# Reshaping a nanobody interface with an acyl carrier protein

The target is an acyl carrier protein from Actinomycetes: MWDDRFEEVLRRFLPYLAESQEVRGSIRLRDVGLDSIAMVELLSVLEKEYDVRLDDEALRPETFETPATLWSALAAARA

The starting binder is a nanobody (VHH) of 121 residues: EVQLVESGGRLVRTGGSLRLSCAASGFTSSIAAMGWFRQAPGKEREVVAAISVRRGRTWHADFVKGRFTISRDNAKNTVYLQMNSLKPEDTAVYYCAARVRLSDNNWQYYWGQGTQVTVSS

Structure prediction before any mutation:
Amino acid sequence: MWDDRFEEVLRRFLPYLAESQEVRGSIRLRDVGLDSIAMVELLSVLEKEYDVRLDDEALRPETFETPATLWSALAAARA
Amino acid sequence: EVQLVESGGRLVRTGGSLRLSCAASGFTSSIAAMGWFRQAPGKEREVVAAISVRRGRTWHADFVKGRFTISRDNAKNTVYLQMNSLKPEDTAVYYCAARVRLSDNNWQYYWGQGTQVTVSS
């Protein structure tokens, strides 16, 4: 389970997710408006917020598929 | 009020290489990320590669991975696309884009005019 900080950052990049709508771990981020250029900005913001750097293996398309997959990659990098 | 100017597009043969440049000017301090798109006749515009300004993190579409490399010169506000092992399928107009973040919930994209890349067999 991610913390409130992760969700606050993530929502800045999801224009089609309503403010009242829950950020479910299985929603497809592309379906709620994350495009590929926004994705690299999101990555940079999250790496700064959590003071981590994801390695190249973690930077695969499936990493940014859902909030759950993205959080998993961040959590792994924090270890 | 960001202006983007692409250059470097030309005719090259299959297997050749080409480097595209995109110079950003105007209010560039708010640019958060830049990228390259392409559009072939009769097809939708598709993203090729992207780079973040702050940390230089890059992404490349699978169809160009290993062949194209995006990079950025921070001192000149210029992004590049190095294109190697070119194929006829890479023929398209290539567009530079900048993602400008105005606030947490407000951003805007700026686009260049495009530069034509033609790969002959």
């Amino acid at each position: 389970m991610w913390d409130d900080r992760f969700e606050e950052v993530l929502r800045r990049f999801l224009p089609y997710l309503a403010e009242s709508q829950e950020v479910r771990g299985s929603i497809r981020l592309r379906d709620v408006g994350l495009d590929s250029i926004a994705m690299v900005e999101l990555l940079s913001v999250l790496e700064k917020e959590y003071d981590v750097r994801l390695d190249d293996e973690a930077l695969r398309p499936e990493t940014f598929e859902t909030p759950a997959t993205l959080w998993s990659a961040l959590a792994a990098a924090r270890a | 009020e960001v202006q983007l100017v692409e250059s470097g597009g030309r005719l090259v043969r299959t297997g050749g290489s080409l480097r595209l440049s995109c110079a950003a000017s105007g209010f560039t301090s708010s640019i958060a990320a830049m990228g390259w798109f392409r559009q072939a006749p009769g097809k939708e515009r598709e993203v090729v590669a992207a780079i973040s300004v702050r940390r230089g993190r890059t992404w490349h579409a699978d169809f160009v991975k290993g062949r194209f490399t995006i990079s950025r010169d921070n001192a000149k506000n210029t992004v590049y696309l190095q294109m190697n092992s070119l194929k006829p399928e890479d023929t398209a107009v290539y567009y530079c884009a900048a993602r400008v973040r105005l606030s947490d919930n407000n951003w805007q994209y700026y686009w260049g005019q495009g530069t034509q890349v033609t790969v002959s067999s």

The site centres on the target's helical stretch from Ser36 to Lys48, where nonpolar Ile37, Val40 and Leu43 lie among acidic Glu41 and Glu47. Target Asp35 and Arg53 sit in adjoining loops, and Arg12 and Phe13 on another helix. Numbering is sequential along each chain and follows no antibody scheme.

All structures are computer models, and every effect on binding is predicted from them rather than measured. Each mutant is made from and compared with the reference, the best design so far, and its substitutions are carried forward only if it outperforms that design.

## The CDR loops around the central helix

The first mutant combines A33S, S52M and R101E. In the binder, Ala33 of CDR1 grazes target Ile37, Val40 and Glu41; Ser52 of CDR2 touches target Val40 and hydrogen-bonds to Ser44; and Arg101 of CDR3 meets target Phe13 and forms a salt bridge with Glu41. Predicted affinity decreases sharply. No reliable binding mode emerges, possibly because the new glutamate repels target Glu41 or the methionine crowds the helix.

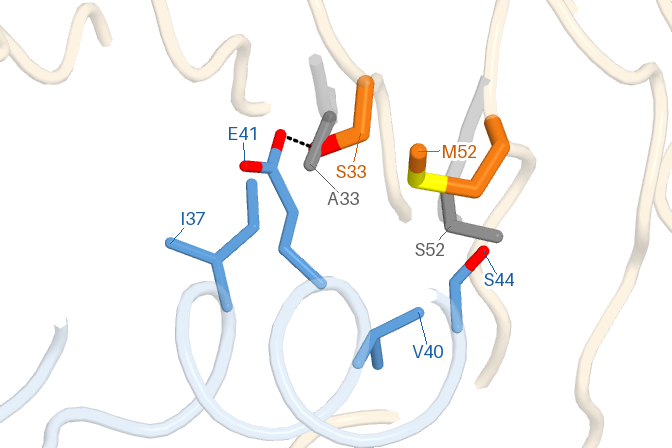
S52M and A33S beside target Ile37, Val40, Glu41 and Ser44, with old side chains gray, new ones orange and target residues blue. These views use one predicted model apiece and draw its polar contacts as dashes; the discussion ignores those that don't recur across predictions.

A33W enlarges the same alanine, while W59V shrinks a CDR2 tryptophan resting against target Ser36 and Met39. The pair underperforms badly in silico and cannot be placed with confidence. A large ring may not fit at binder position 33, and valine may cover too little surface at 59.

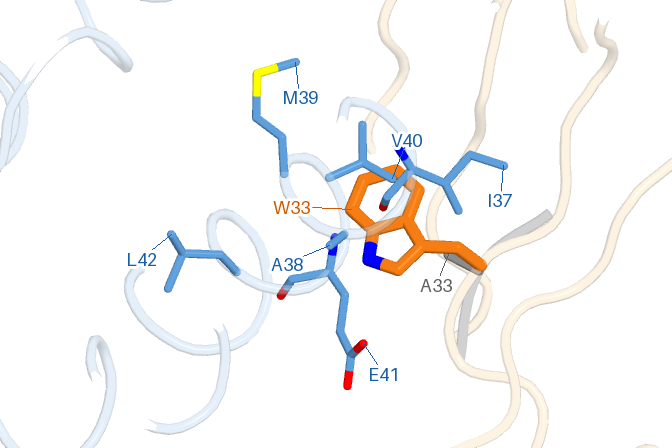
A33W laid onto the reference pose, beside target Ile37 through Leu42.

R55L, R57K and R99K replace three binder arginines. Arg55 and Arg57 both pair with target Glu47, and Arg57 also hydrogen-bonds to the backbone of target Leu54; Arg99 pairs with target Glu41. This combination is expected to reduce affinity greatly, and its pose is uncertain. Lysine keeps the charge but may not reproduce arginine's reach and branched hydrogen bonding.

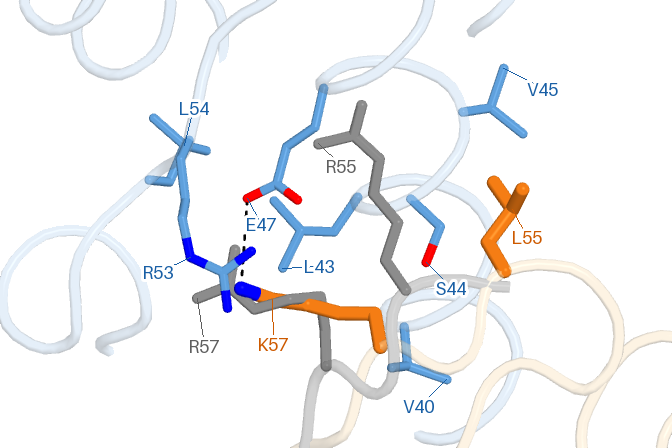
R57K and R55L near target Ser44, Glu47, Arg53 and Leu54.

A32Y and R101Q alter two binder residues facing target Glu41, one through simple contact and the other through a salt bridge. Predicted affinity decreases. Tyr32 still touches that glutamate, but Gln101 finds no lasting partner. Elsewhere, binder Arg55 loses target Glu47, while binder Arg99 gains a salt bridge to target Asp35. The lost charge pairs plausibly outweigh the gains.

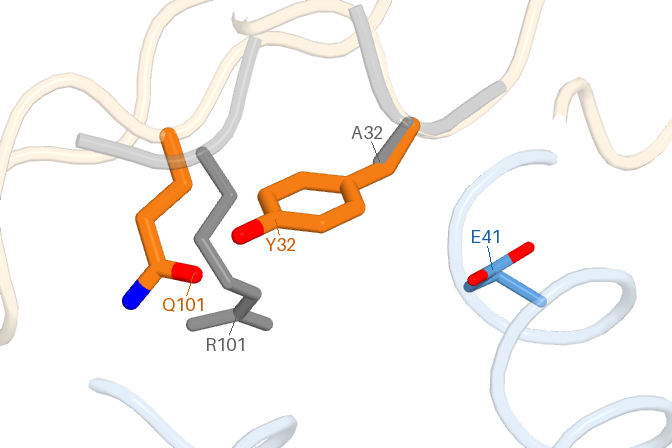
R101Q and A32Y at target Glu41, with the old binder laid onto the new pose.

S52I removes the hydroxyl that bonds to target Ser44, and Y109K replaces a CDR3 tyrosine that hydrogen-bonds to target Asp35 and leans on Ile37. The mutant underperforms by a wide margin in silico, without a dependable pose. A branched side chain may crowd binder position 52, although the two effects cannot be separated.

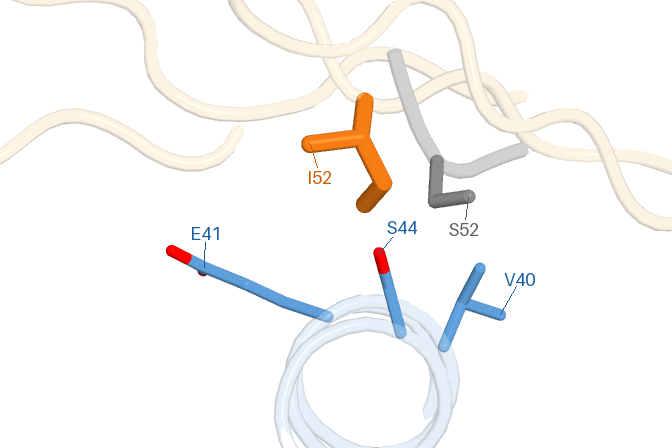
S52I beside target Val40, Glu41 and Ser44.

## CDR3 and the Asp35 edge

D104E, W107Y and Y109K all fall in CDR3, where Asp104 pairs with target Arg12, Trp107 lies against target Pro15, and Tyr109 bonds to target Asp35. Together they are expected to reduce affinity. Binder Tyr107 now hydrogen-bonds to target Glu41, and binder Lys109 pairs with Asp35. However, binder Glu104 disengages and Arg101 loses its partners, which may cost more than the new bonds return.

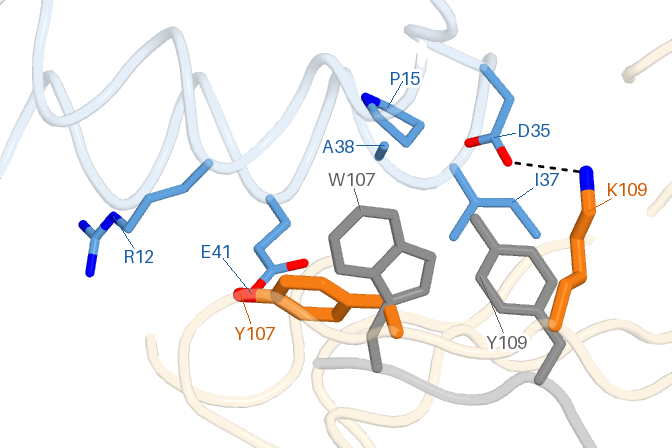
Y109K and W107Y among target Arg12, Pro15, Asp35, Ile37 and Glu41.

Y109W puts a larger ring where tyrosine meets target Asp35 and Ile37, and I51L changes a CDR2 residue that only brushes target Val40. Predicted affinity decreases steeply. With no trustworthy complex to inspect, the missing hydroxyl and added bulk remain only candidate explanations.

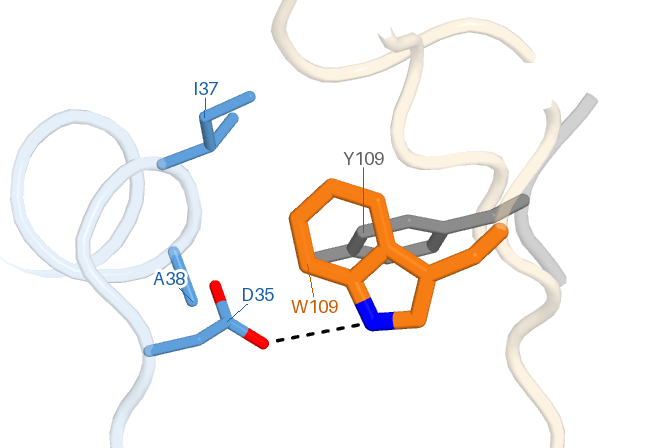
Y109W next to target Asp35, Ile37 and Ala38.

R57Y and Y109H change binder partners of target Glu47 and Asp35, respectively. In silico, this mutant severely underperforms the reference and has no well-defined pose. Tyrosine cannot supply arginine's salt bridge, and the shorter histidine may fail to reach the aspartate.

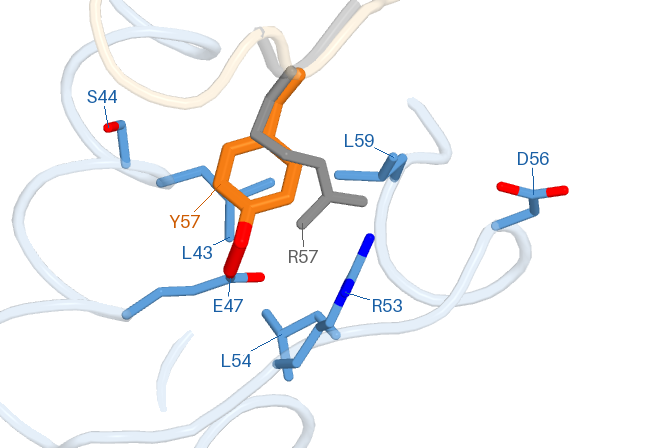
R57Y near target Leu43, Glu47, Arg53 and Leu54.

## The helix face from Ser36 to Lys48

M34N replaces a CDR1 methionine that scarcely reaches target Ile37, and A50V enlarges a CDR2 alanine seated against target Ile37 and Val40. Predicted affinity increases, and this mutant becomes the reference. Binder Val50 keeps both contacts and adds target Ser36, while binder Asn34 stays marginal. Fuller packing by valine is the likelier explanation, although neither substitution is tested alone.

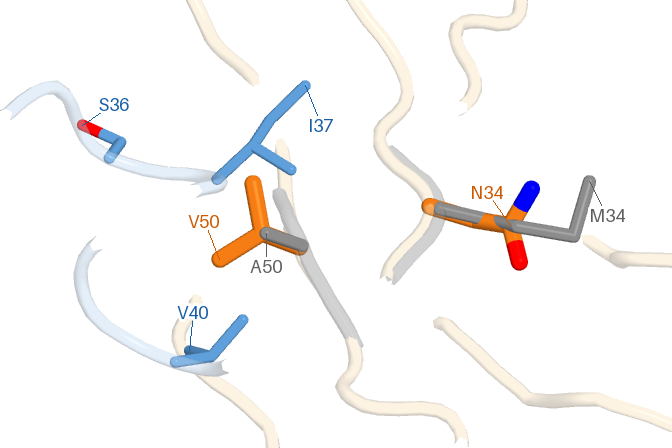
A50V and M34N facing target Ser36, Ile37 and Val40.

R54L, R55L and Y109K come next. Binder Arg54 lies against the like-charged target Lys48 and makes a backbone hydrogen bond with Ser44. Binder Arg55 bonds to target Glu47 and the Val52 backbone, and binder Tyr109 to target Asp35. The mutant outperforms the reference in silico, so all three substitutions are kept.

Binder Leu54 now nestles against target Ser44, Val45 and Lys48, binder Leu55 touches Ser44, and binder Lys109 forms a salt bridge with Asp35. Reduced repulsion, nonpolar packing and the new charge pair may together repay the loss of Arg55's bonds. R55L and Y109K both appeared in losing mutants, so a group's result need not condemn each member.

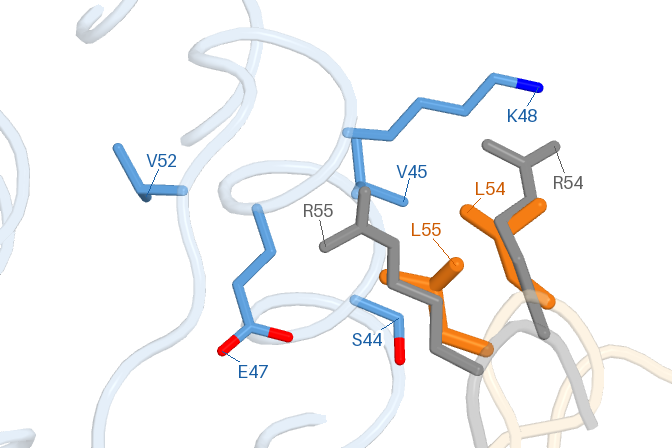
R55L and R54L along target Ser44, Val45, Glu47, Lys48 and Val52.

A33I and V50L enlarge two binder residues in contact with target Ile37, while R57S shortens the arginine spanning target Leu43, Glu47 and Arg53. A large decrease in predicted affinity follows, with no credible pose. Crowding over the helix, loss of the arginine's bonds, or both could be responsible.

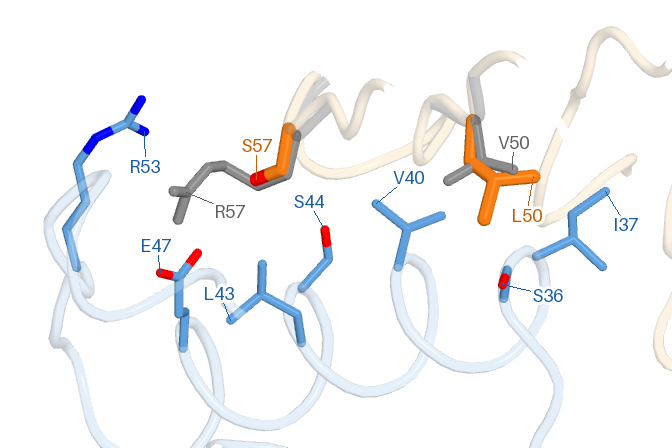
R57S and V50L laid onto the reference pose, near target Ile37, Val40, Leu43 and Glu47.

A33K introduces a long, charged side chain beside target Ile37; L54A trims the leucine covering target Ser44, Val45 and Lys48; and T58V changes a CDR2 residue that skims target Val40 and Leu59. The set is expected to reduce affinity substantially. Its binding mode is unresolved, but lysine may be too large for binder position 33, and alanine would offer less packing at 54.

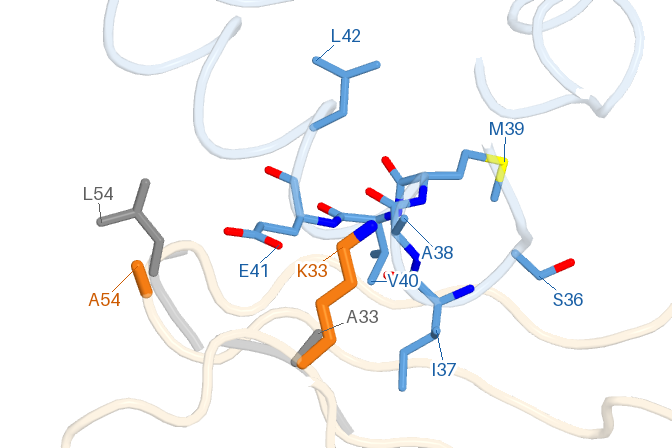
A33K and L54A laid onto the reference pose, with target Ser36 through Leu42.

V50F, R57H and R101Y install rings where the binder's valine meets target Ser36, Ile37 and Val40 and its arginines pair with target Glu47 and Glu41. The mutant strongly underperforms in silico. Binder Phe50 keeps the same neighbours, but framework Val47 loses target Ser36. Binder His57 and Tyr101 make hydrogen bonds in place of salt bridges, which may be a poor exchange on this acidic surface.

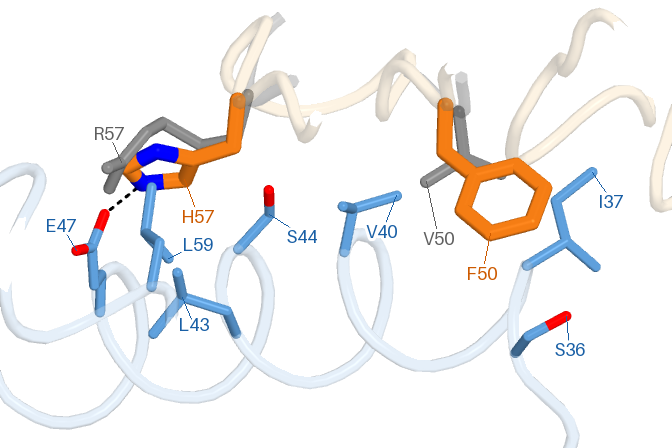
R57H and V50F against target Ser36, Ile37, Val40, Leu43 and Glu47.

## The CDR2 loop near Ser44 and Glu47

L55F enlarges the leucine touching target Ser44, and R101K shortens an arginine paired with target Glu41. Predicted affinity decreases markedly. Binder Phe55 additionally reaches target Lys48, but binder Leu54 loses target Ser44 and Val45, and binder Lys101 hardly meets Glu41. The ring may displace its neighbour, compounding the lost salt bridge.

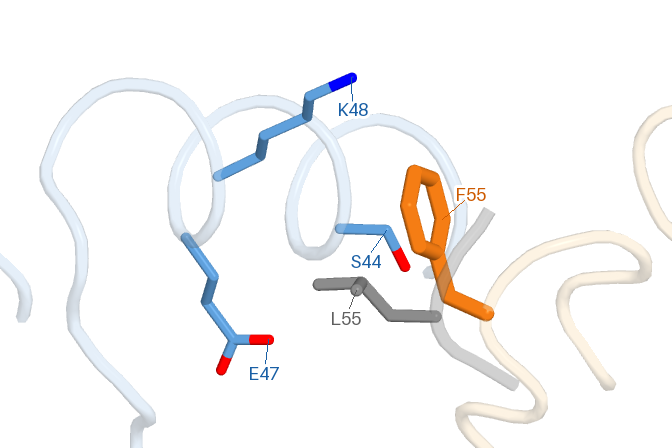
L55F beside target Ser44, Glu47 and Lys48.

L54I and L55I swap both binder leucines over target Ser44 for their isomer, while N105T alters a CDR3 residue with no stable target contact. This mutant falls far below the reference in predicted affinity. Binder Ile55 retains Ser44 and Thr105 remains unengaged, but Ile54 only grazes the patch that leucine covered. Branching closer to the backbone probably fits this surface less well.

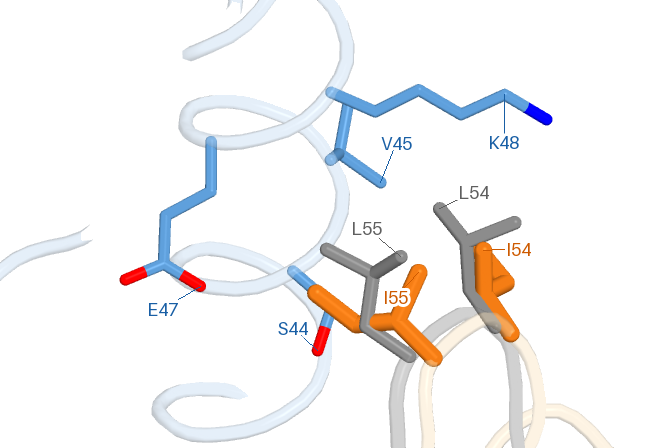
L54I and L55I over target Ser44, Val45, Glu47 and Lys48.

I51M and T58F change binder residues at the fringe of target Val40, and R57L replaces the arginine bonded to target Glu47 and the target Leu54 backbone. The substitutions are expected to reduce affinity sharply. Binder Met51 and Phe58 stay peripheral, while Leu57 touches target Leu43 and Ser44 without either polar bond. Nonpolar contact alone seems insufficient here.

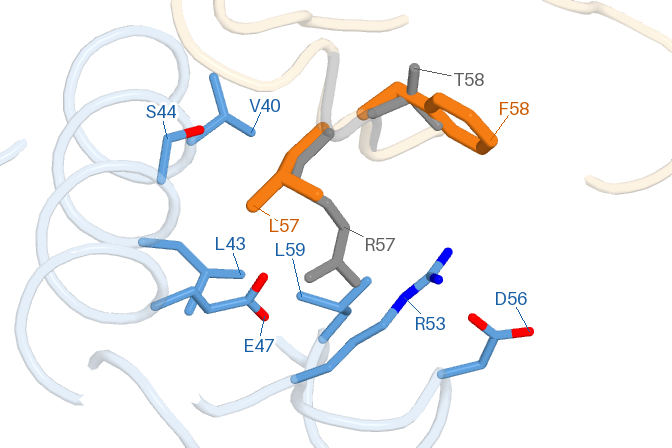
R57L and T58F near target Val40, Leu43, Ser44, Glu47 and Leu59.

## Glu41 and the neighbouring nonpolar surface

A32K, T58A and W107Y involve all three CDRs. Binder Ala32 touches target Glu41, binder Thr58 lightly brushes target Val40 and Leu59, and binder Trp107 rests on target Pro15. The combination is expected to enhance affinity and becomes the reference.

Binder Tyr107 hydrogen-bonds to target Arg12 and Glu41, although binder Arg101 gives up its salt bridge. Binder Lys32 touches Glu41 without forming a charge pair, and Ala58 remains marginal. The tyrosine's link between two helices may explain the gain, but W107Y also occurred in an earlier losing mutant, so its value may depend on context.

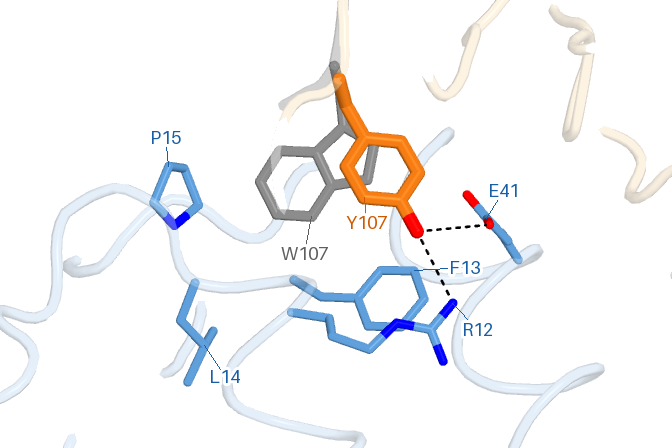
W107Y among target Arg12, Phe13, Pro15 and Glu41.

V50A restores the original alanine where valine covers target Ser36, Ile37 and Val40, and L54P replaces the leucine against target Ser44, Val45 and Lys48. The mutant underperforms heavily in silico. Binder Ala50 retains only target Val40, binder Pro54 and Leu55 lose their hold, and binder Tyr107 loses its bond to target Arg12. Reduced packing, perhaps with distortion of the loop by proline, is the likely cause.

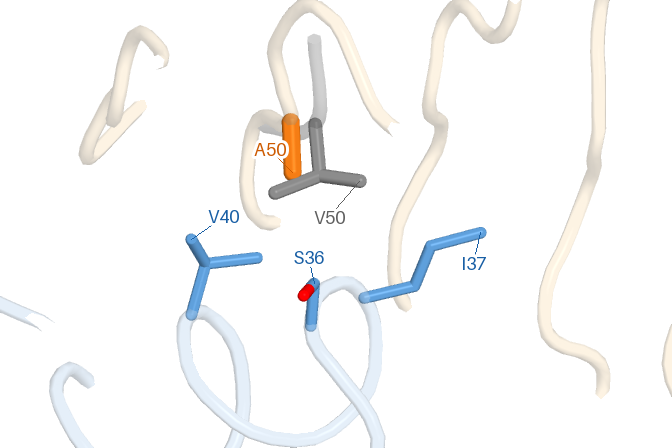
V50A facing target Ser36, Ile37 and Val40.

## The interface as a whole

The best design carries A32K, M34N, A50V, R54L, R55L, T58A, W107Y and Y109K, and its sequence is: EVQLVESGGRLVRTGGSLRLSCAASGFTSSIKANGWFRQAPGKEREVVAVISVLLGRAWHADFVKGRFTISRDNAKNTVYLQMNSLKPEDTAVYYCAARVRLSDNNYQKYWGQGTQVTVSS

It far outperforms the starting nanobody in silico, and its interface is modelled with confidence.

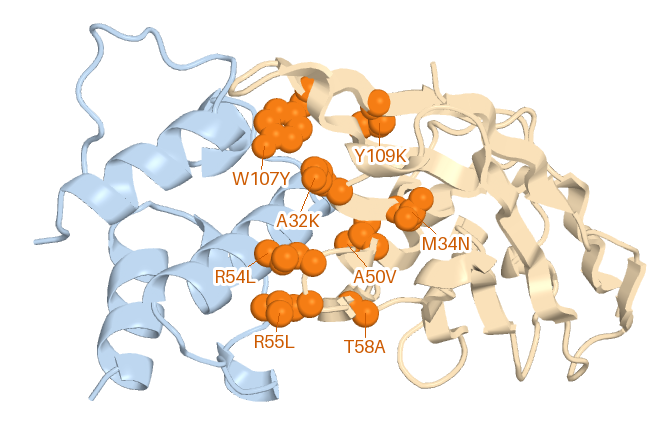
The final complex, with the target pale blue, the binder pale orange and side chains that differ from the start shown as orange spheres.

The predictions favor closely fitted nonpolar side chains along the target's central helix: valine at binder position 50 over target Ile37 and Val40, and leucines at binder positions 54 and 55 around target Ser44. The binder's small Ala33 and Ser52 persist beside them, and its Trp59 covers target Ser36 and Met39.

Around this core, the predictions favor a partner for each of the site's acids. Binder Arg57 pairs with target Glu47 while bonding to the adjoining loop, binder Arg99 with target Glu41, and binder Lys109 with target Asp35. A tyrosine at binder position 107 links target Glu41 to Arg12.

The models disfavor every mutant that replaces binder Arg57, enlarges Ala33 or Ser52, or goes beyond valine in size at position 50. The same holds for alanine, isoleucine or proline at binder position 54, and for replacements of Arg101, although its salt bridge is absent from the best design. Because substitutions always come in groups, these preferences are inferences about individual positions, and they suggest that side-chain shape matters here alongside charge and hydrophobicity.